# Changing a minibinder against YigI, side chain by side chain

A proline sits on a strand at the surface of YigI, a bacterial medium/long-chain acyl-CoA thioesterase, with loops and acidic side chains around it. A helical minibinder of 90 residues was modelled against this site. All structures and binding outcomes described here came from computation, not from measurement.

Target sequence: MTNTNLHAENEGLSGFRELLGFTVTEWSPGRVVIDAPVLAHHLNRNGFVHGGVLTSLLDSASGLCGTFCPVPGNIRRCGTVSLATQFMSPVQDGVLRVVARQLSRGRKIFFTDAQVHCGDTLVATAQGSFRYILGGDNEEGVPASQ

Starting binder sequence: QRRYPRRFTYVFIQAIIMLAYGASEEEVIAFIKEEIEKSPSERGKLLRYLLREYERSGESRAITKKQRKHYRRLRRIVEELEEELEEAEQ

In silico complex, binder last:
């Protein structure tokens, strides 16, 4: 079965997410995979992907993994509370694959682990915490605002 | 100068991902055709957008030869689809 909210998430890019240039390839409760091809504007002066881009991808995947919504047309919102990152390897091209998973959850907060790979190379990791906002703690979500 | 639908960025990004992961040109063509069918009246705008993204990104001196190959393949795909659009308009 195709997840209609996965398709909507990919087609409704806006703002900073559009600049990052990633797609969601897998999305289920507590887990997400996103892919981002390295783009020219991701690169620093030395031709390597900027650490801020990696951090932003880790943050996006981490937030997504805790906000899966099975109800078409509904959305679950969260905000980042903390994100601790480690950068292991430089990267210049290819596709950045981010896998994020929910480690645990309370009522209004969830905790995450995420990794960025390029091919077989571990590029970066993060652990984070996120707060549900505006009804995001409802597992069926709330209608997206018009 | 004119704003494109945000879905177009998704189509571009996904096509490049597919090529980077080794998808055939036929597979990418099929994907783009599926996206066109979601809004057929925007076919020309979408193809023009994809060529602009090629020009902005694929000709950049900052990208590697491997990445440039993927952009060249995307350009070729878009040119093929443009020919189909021209034939369909008769």
């Amino acid at each position: 079965m195709t997840n209609t909210n996965l398709h909507a998430e990919n087609e409704g890019l806006s703002g900073f997410r559009e600049l990052l240039g990633f797609t969601v390839t897998e999305w289920s409760p507590g887990r997400v995979v996103i892919d981002a091809p390295v783009l020219a504007h991701h690169l620093n002066r030395n031709g390597f992907v900027h650490g801020g881009v990696l951090t932003s991808l880790l943050d996006s995947a981490s937030g997504l993994c805790g906000t899966f919504c099975p109800v078409p047309g509904n959305i679950r919102r969260c905000g980042t509370v903390s994100l601790a990152t480690q950068f292991m390897s430089p990267v210049q091209d290819g596709v950045l694959r981010v896998v994020a998973r929910q480690l645990s959850r309370g009522r209004k907060i969830f905790f995450t682990d995420a990794q960025v790979h390029c091919g077989d190379t571990l590029v970066a990791t993060a652990q984070g915490s996120f707060r549900y906002i505006l009804g995001g703690d409802n597992e069926e979500g709330v209608p997206a605002s018009q | 100068q004119r704003r494109y639908p945000r879905r177009f960025t998704y189509v571009f990004i996904q096509a490049i991902i597919m090529l980077a992961y080794g998808a055939s040109e036929e597979e990418v063509i099929a994907f783009i055709k599926e996206e066109i069918e979601k809004s057929p009246s925007e076919r020309g705008k979408l193809l023009r957008y994809l060529l602009r993204e090629y020009e902005r990104s694929g000709e950049s001196r900052a990208i590697t030869k491997k990445q440039r190959k993927h952009y060249r393949r995307l350009r070729r795909i878009v040119e093929e689809l443009e020919e189909e659009l021209e034939e369909a308009e008769q």

In the starting design, the binder's first helix lay across target Pro37, touching it with Ile13, Ile16 and Ile17. Binder Thr9 and Tyr21 hydrogen-bonded to charged target residues on either side, while the loop and helix from Ile63 to Gln67 met target Ala40, Val38 and Asp93. Each mutant was made from the current lead, initially this design, and compared with it. Every change named below was in the binder.

## Arg7Phe, Ser60Tyr and Ala62Ile

This mutant was predicted to bind far worse and was dropped. In the current lead, loop residue Arg7 rested against target Glu11, while Ser60 and Ala62 only grazed target Ala40, with Ala62 also near target Leu43. The mutant could not be placed reliably, so crowding by the larger side chains was only a possible explanation.

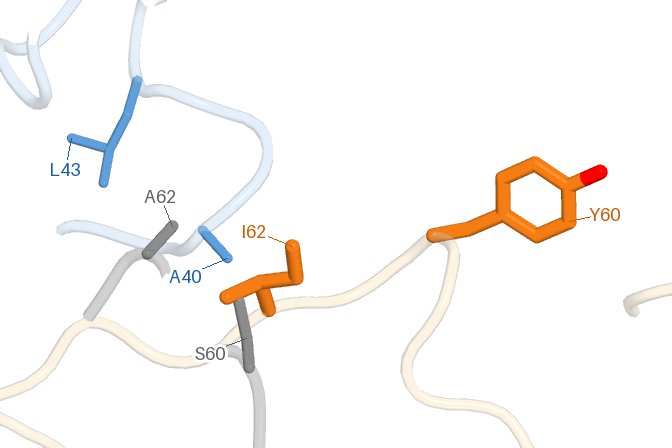
Ala62Ile and Ser60Tyr laid onto the earlier pose near target Ala40 and Leu43, with old side chains gray, new ones orange and target residues blue. In every panel, a dashed line is a polar contact in that particular model; only those that persist from model to model count as bonds in the text.

## Gln14Leu and Lys38Gly

Predicted affinity fell, and the current lead stayed. Leucine in the first helix could not reproduce Gln14's hydrogen bond to target Thr23, and glycine in the second removed Lys38's salt bridge to target Glu11. Glycine also tends to loosen helices, so either change could have been costly.

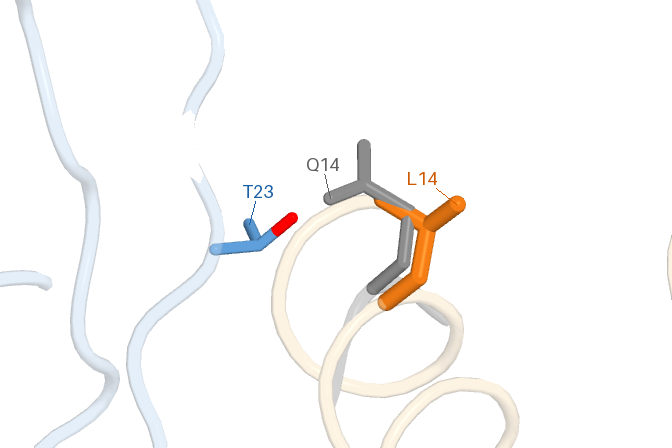
Gln14Leu beside target Thr23.

## Arg7Asn, Ala62Thr and Ile63Val

The predicted effect was neutral, and these loop changes were not kept. Asn7 still touched target Glu11, Val63 still touched target Ala40, and Thr62 leaned more fully on target Leu43. Arginine's positive charge seemed dispensable at position 7.

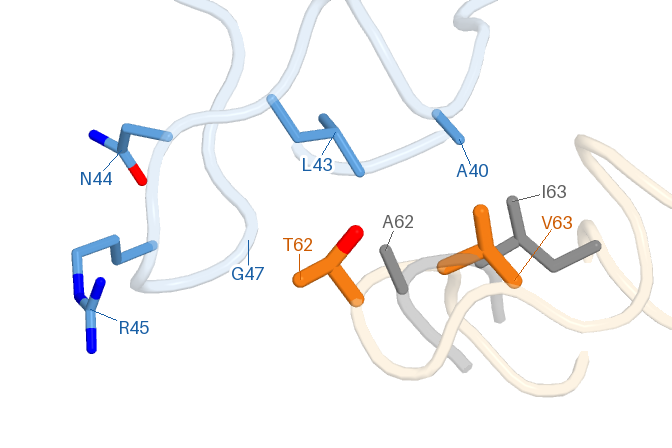
Ala62Thr and Ile63Val near target Ala40, Leu43 and Asn44.

## Arg7Phe and Ser57Gln

This pair gave a better predicted binder, which became the current lead. Phe7 lay against target Glu11, as arginine had. In the third helix, Ser57 had made no lasting contact, whereas the longer Gln57 reached target Leu39 and hydrogen-bonded to the backbone of target Ala40. That added reach was the likelier benefit, though it was not tested alone. Phe7 by itself evidently did not explain the first mutant's result.

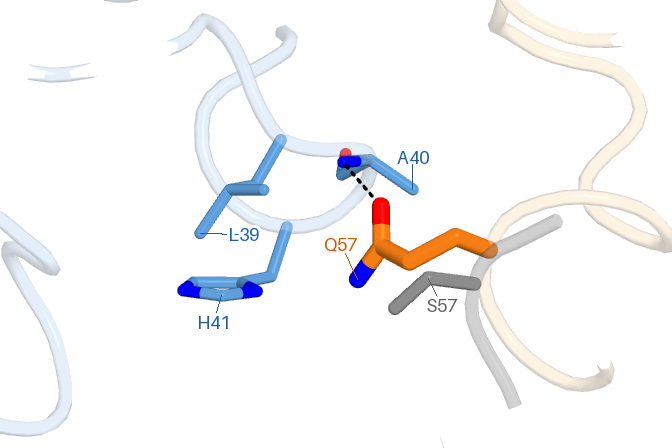
Ser57Gln beside target Leu39, Ala40 and His41.

## Thr9Lys and Ile13Lys

Predicted affinity fell steeply, and both first-helix changes were discarded. Lys9 replaced threonine's hydrogen bond to target Glu18 with a salt bridge but lost contact with target Leu13. Lys13 hydrogen-bonded to the backbone of target Phe22, yet gave up isoleucine's contacts with target Thr23, Pro37 and Leu39. Placing a charge on this largely nonpolar patch probably cost more than the new bonds returned.

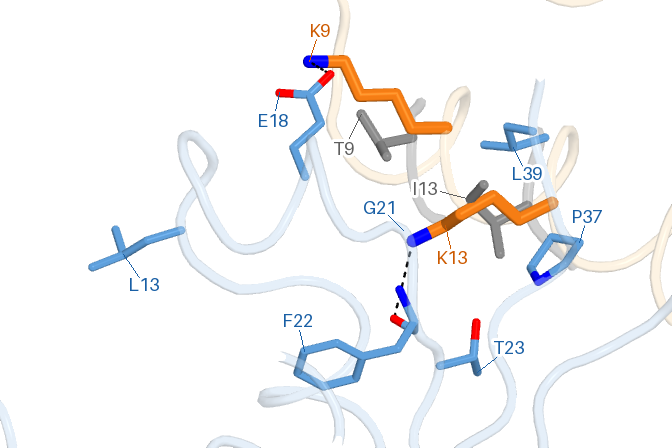
Ile13Lys and Thr9Lys near target Glu18, Gly21, Phe22 and Pro37.

## Tyr10Phe, Ser60Gln and Tyr71Lys

The mutant was predicted to bind much worse and was set aside. Phe10 kept tyrosine's contacts with target Asn10 and Thr23, and Gln60 settled against target Ala40. In the fourth helix, however, Tyr71 had hydrogen-bonded to the backbone of target Val38, and Lys71 made no stable contact. That bond came and went in other models, so it did not fully explain so large a drop.

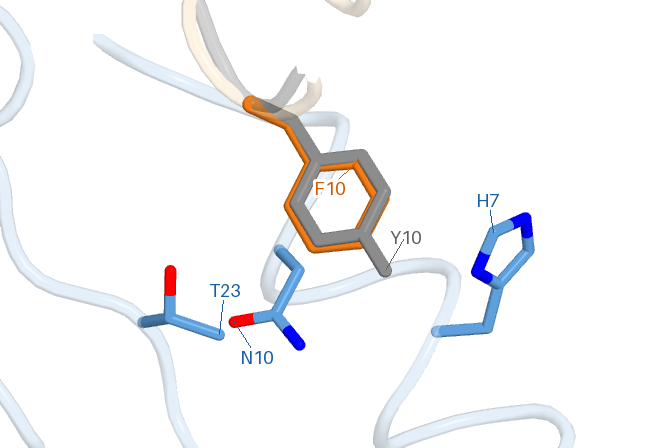
Tyr10Phe beside target His7, Asn10 and Thr23.

## Thr9His and Ala20Val

Predicted affinity rose, and this mutant took over as the current lead. His9 hydrogen-bonded to the backbone of target Glu18, although it lost threonine's contact with target Leu13. Farther along the first helix, Ala20 had only brushed target Val95, while Val20 fitted against both Gly94 and Val95. Binder Ile17 now reached Val95 too, suggesting a better-filled hydrophobic patch.

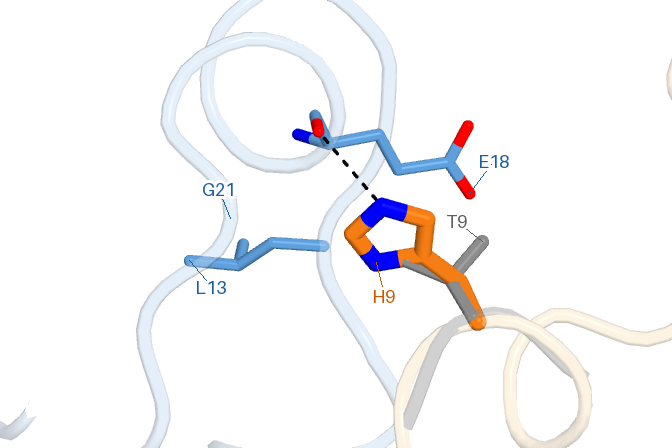
Thr9His near target Leu13, Glu18 and Gly21.

## Tyr10Ser and Gln67Lys

The predicted effect was negative, so neither change was kept. Lys67, in the fourth helix, preserved glutamine's hydrogen bond to the backbone of target Val38 and added a salt bridge to target Asp93. Ser10 was too short to cover target Asn10 and Thr23 as tyrosine had. The lost ring may have outweighed the new charge pair.

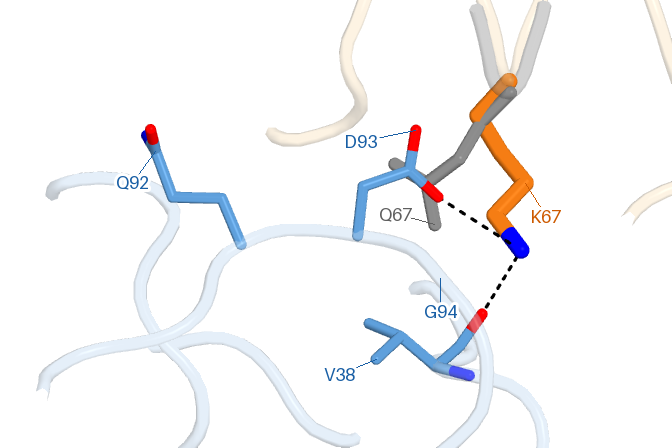
Gln67Lys among target Val38, Gln92, Asp93 and Gly94.

## Phe12Trp and Thr64Gln

This mutant was a poorer predicted binder and was dropped. Trp12 in the first helix only skimmed target Leu39, as phenylalanine had. Loop residue Gln64 stayed against target Gln92 and Asp93 but lost threonine's hydrogen bond to Asp93. A short hydroxyl side chain may have suited that carboxylate better, since new hydrogen bonds elsewhere did not compensate.

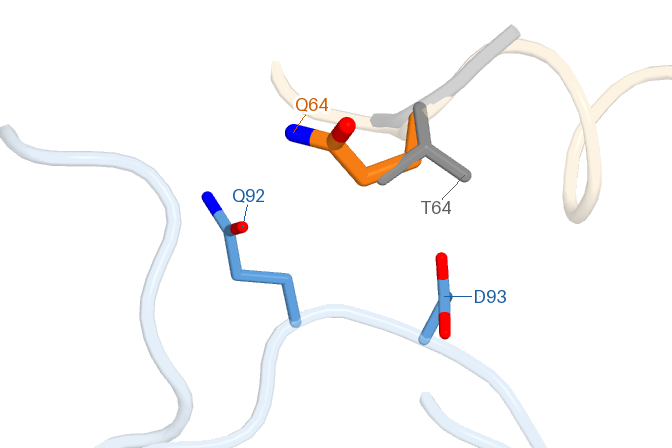
Thr64Gln beside target Gln92 and Asp93.

## Ile13Leu, Tyr49Thr and Ala62Lys

The predicted effect was positive, and all three changes entered the current lead. Binder Leu13 kept isoleucine's contacts with target Gly21, Thr23 and Pro37, gained Phe22 and left Leu39, which binder Phe12 now touched. Lys62 extended alanine's contact with target Leu43 to Asn44 and hydrogen-bonded to the Leu43 backbone. Binder His9 shifted its hydrogen bond to the side chain of target Glu18. Position 49, in the third helix, made no lasting target contact before or after. No single change could be credited.

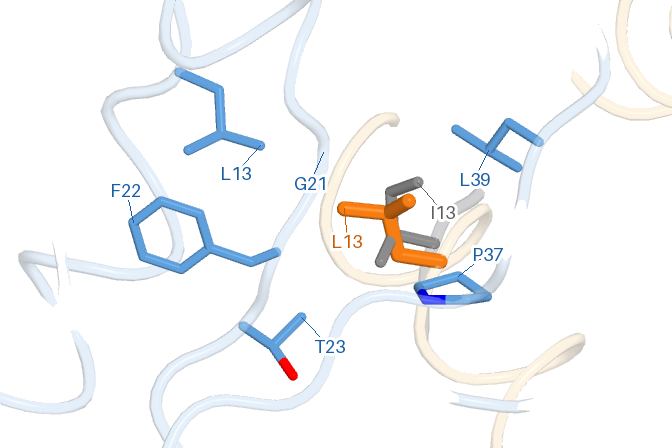
Ile13Leu among target Gly21, Phe22, Thr23, Pro37 and Leu39.

## Leu13Val and Lys38Arg

Predicted binding became far worse, and the current lead stood. Where Lys38 had only grazed target His7, Arg38 hydrogen-bonded to it and formed a salt bridge with target Glu11. The shorter Val13, however, lost target Phe22 and Thr23, and binder His9 lost its bond to target Glu18. Polar gains at the edge apparently could not offset a looser center.

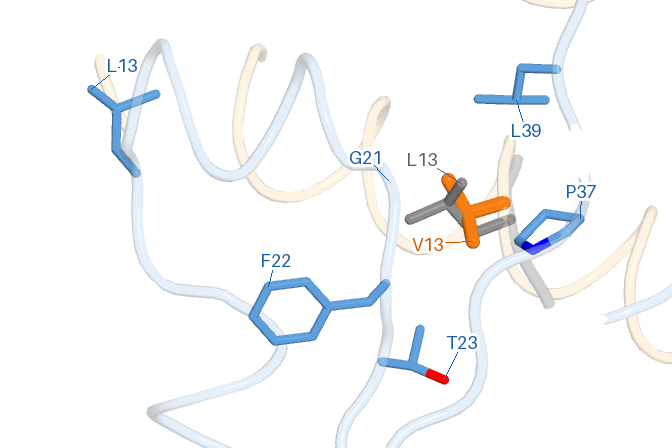
Leu13Val near target Gly21, Phe22, Thr23 and Pro37.

## Tyr10Asp and Phe12Asn

This was a much poorer predicted binder and was discarded. Tyr10 had covered target Asn10 and Thr23, and Phe12 had met target Leu39. No dependable pose emerged for the mutant. Replacing both rings with small polar groups plausibly removed useful packing and weakened the first helix.

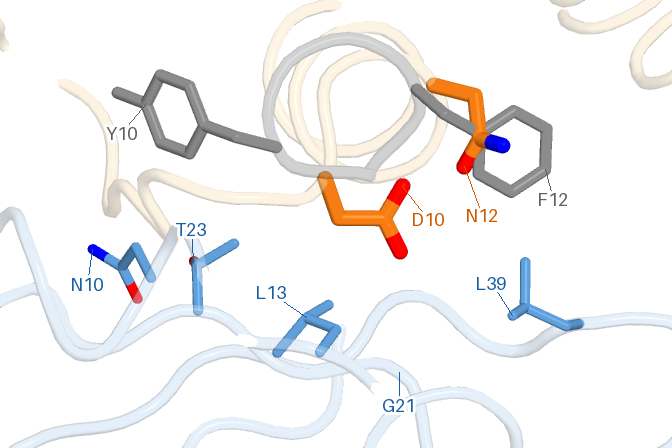
Tyr10Asp and Phe12Asn laid onto the earlier pose near target Asn10, Thr23 and Leu39.

## Leu13Ala and Ile63Leu

Predicted affinity fell, leaving the current lead in place. Ala13 retained only target Pro37 among leucine's partners. Leu63 added target Leu39 to isoleucine's contact with Ala40, but binder His9 again lost its bond to target Glu18. The drop was smaller than in the Val13 mutant, so side-chain size at position 13 could not alone account for both results.

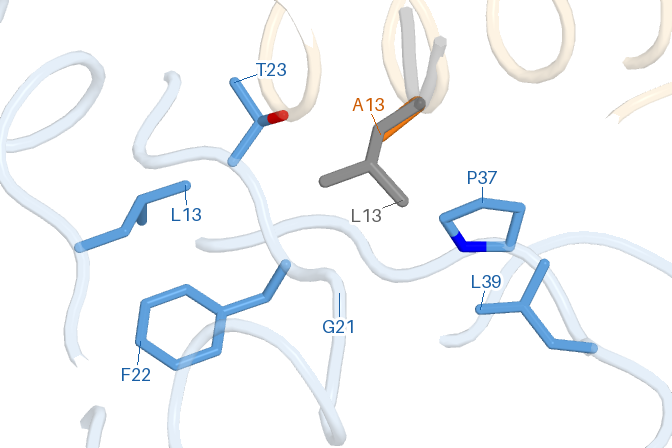
Leu13Ala near target Gly21, Phe22, Thr23 and Pro37.

## His9Thr and Val20Met

The mutant was predicted to bind worse and was not kept. Thr9 matched histidine's contacts with target Leu13 and Glu18, hydrogen bond included, and Met20 met target Gly94 and Val95 as valine had. The contacts did not explain the decline.

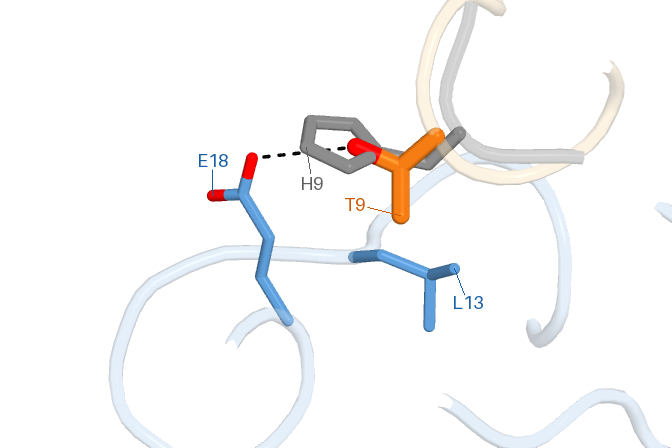
His9Thr beside target Leu13 and Glu18.

## Gln14Ser and Lys62Asn

Predicted affinity was about the same, and the current lead was retained. Gln14 by now only brushed target Thr23, as did serine. Asn62 stayed against target Leu43 but lost the backbone hydrogen bond and the contact with target Asn44. Lysine's extra contacts thus seemed dispensable, although a new salt bridge between binder Arg3 and target Glu18 may have masked a cost.

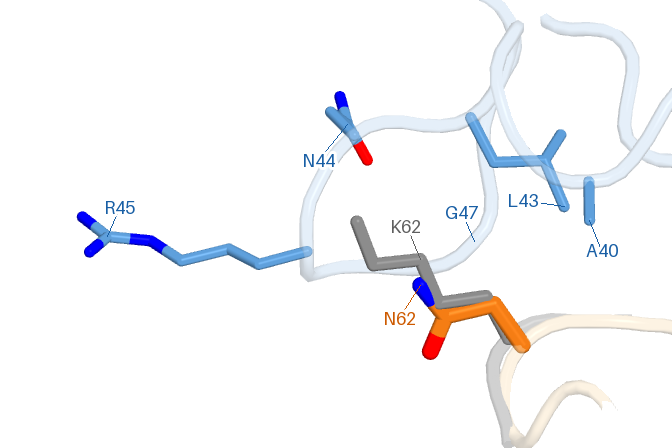
Lys62Asn near target Ala40, Leu43 and Asn44.

## Leu13Ile and Lys66Glu

The predicted effect was negative, and the pair was dropped. Ile13 exchanged target Phe22 for Leu39, and binder His9 lost its bond to target Glu18. In the fourth helix, Glu66 only grazed target Asp93, as lysine had, but brought a like charge near it. Either the altered branching or charge repulsion could have been responsible.

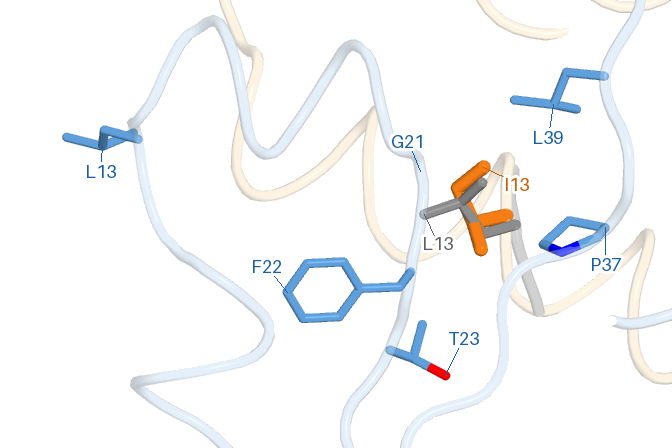
Leu13Ile among target Gly21, Phe22, Thr23, Pro37 and Leu39.

## The final design

The best design was the mutant that introduced Ile13Leu, Tyr49Thr and Ala62Lys, which also carried Arg7Phe, Thr9His, Ala20Val and Ser57Gln. It was predicted to bind far better than the starting design, with a confidently modelled interface.

Final binder sequence: QRRYPRFFHYVFLQAIIMLVYGASEEEVIAFIKEEIEKSPSERGKLLRTLLREYERQGESRKITKKQRKHYRRLRRIVEELEEELEEAEQ

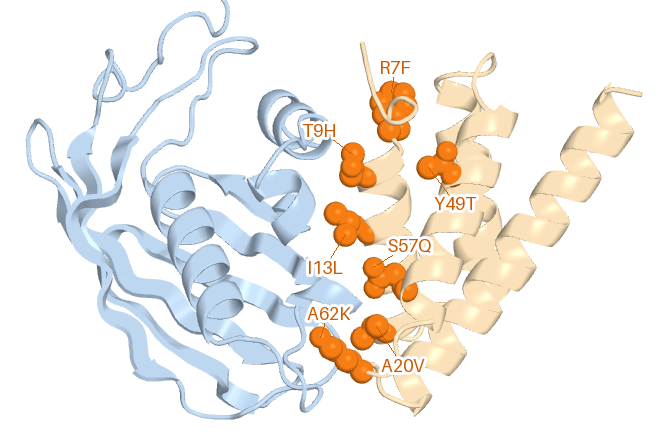
The whole final complex, with the target pale blue, the binder pale orange and side chains that differ from the start as orange spheres.

## What YigI wants from a binder

The predictions favored a hydrophobic first-helix face over target Pro37 and Val95, built from binder Leu13, Ile16, Ile17 and Val20. Leucine appeared to suit position 13 best, with aromatic Tyr10 beside it over target Asn10 and Thr23, and Phe12 against target Leu39.

Around that center, the favored designs had hydrogen-bonding side chains of the right reach. Binder His9 met target Glu18, Tyr21 met Asp35 and Arg97, and Thr64 met Asp93, while Gln57 and Gln67 bonded to the target backbone at Ala40 and Val38. Binder positions 7 and 62 appeared more tolerant.

The predictions disfavored mutants with a charged or shortened side chain at binder position 13, or without tyrosine at position 10. Added salt bridges did not rescue mutants that had lost central packing. Because changes always came in groups, these preferences remained inferences about individual positions.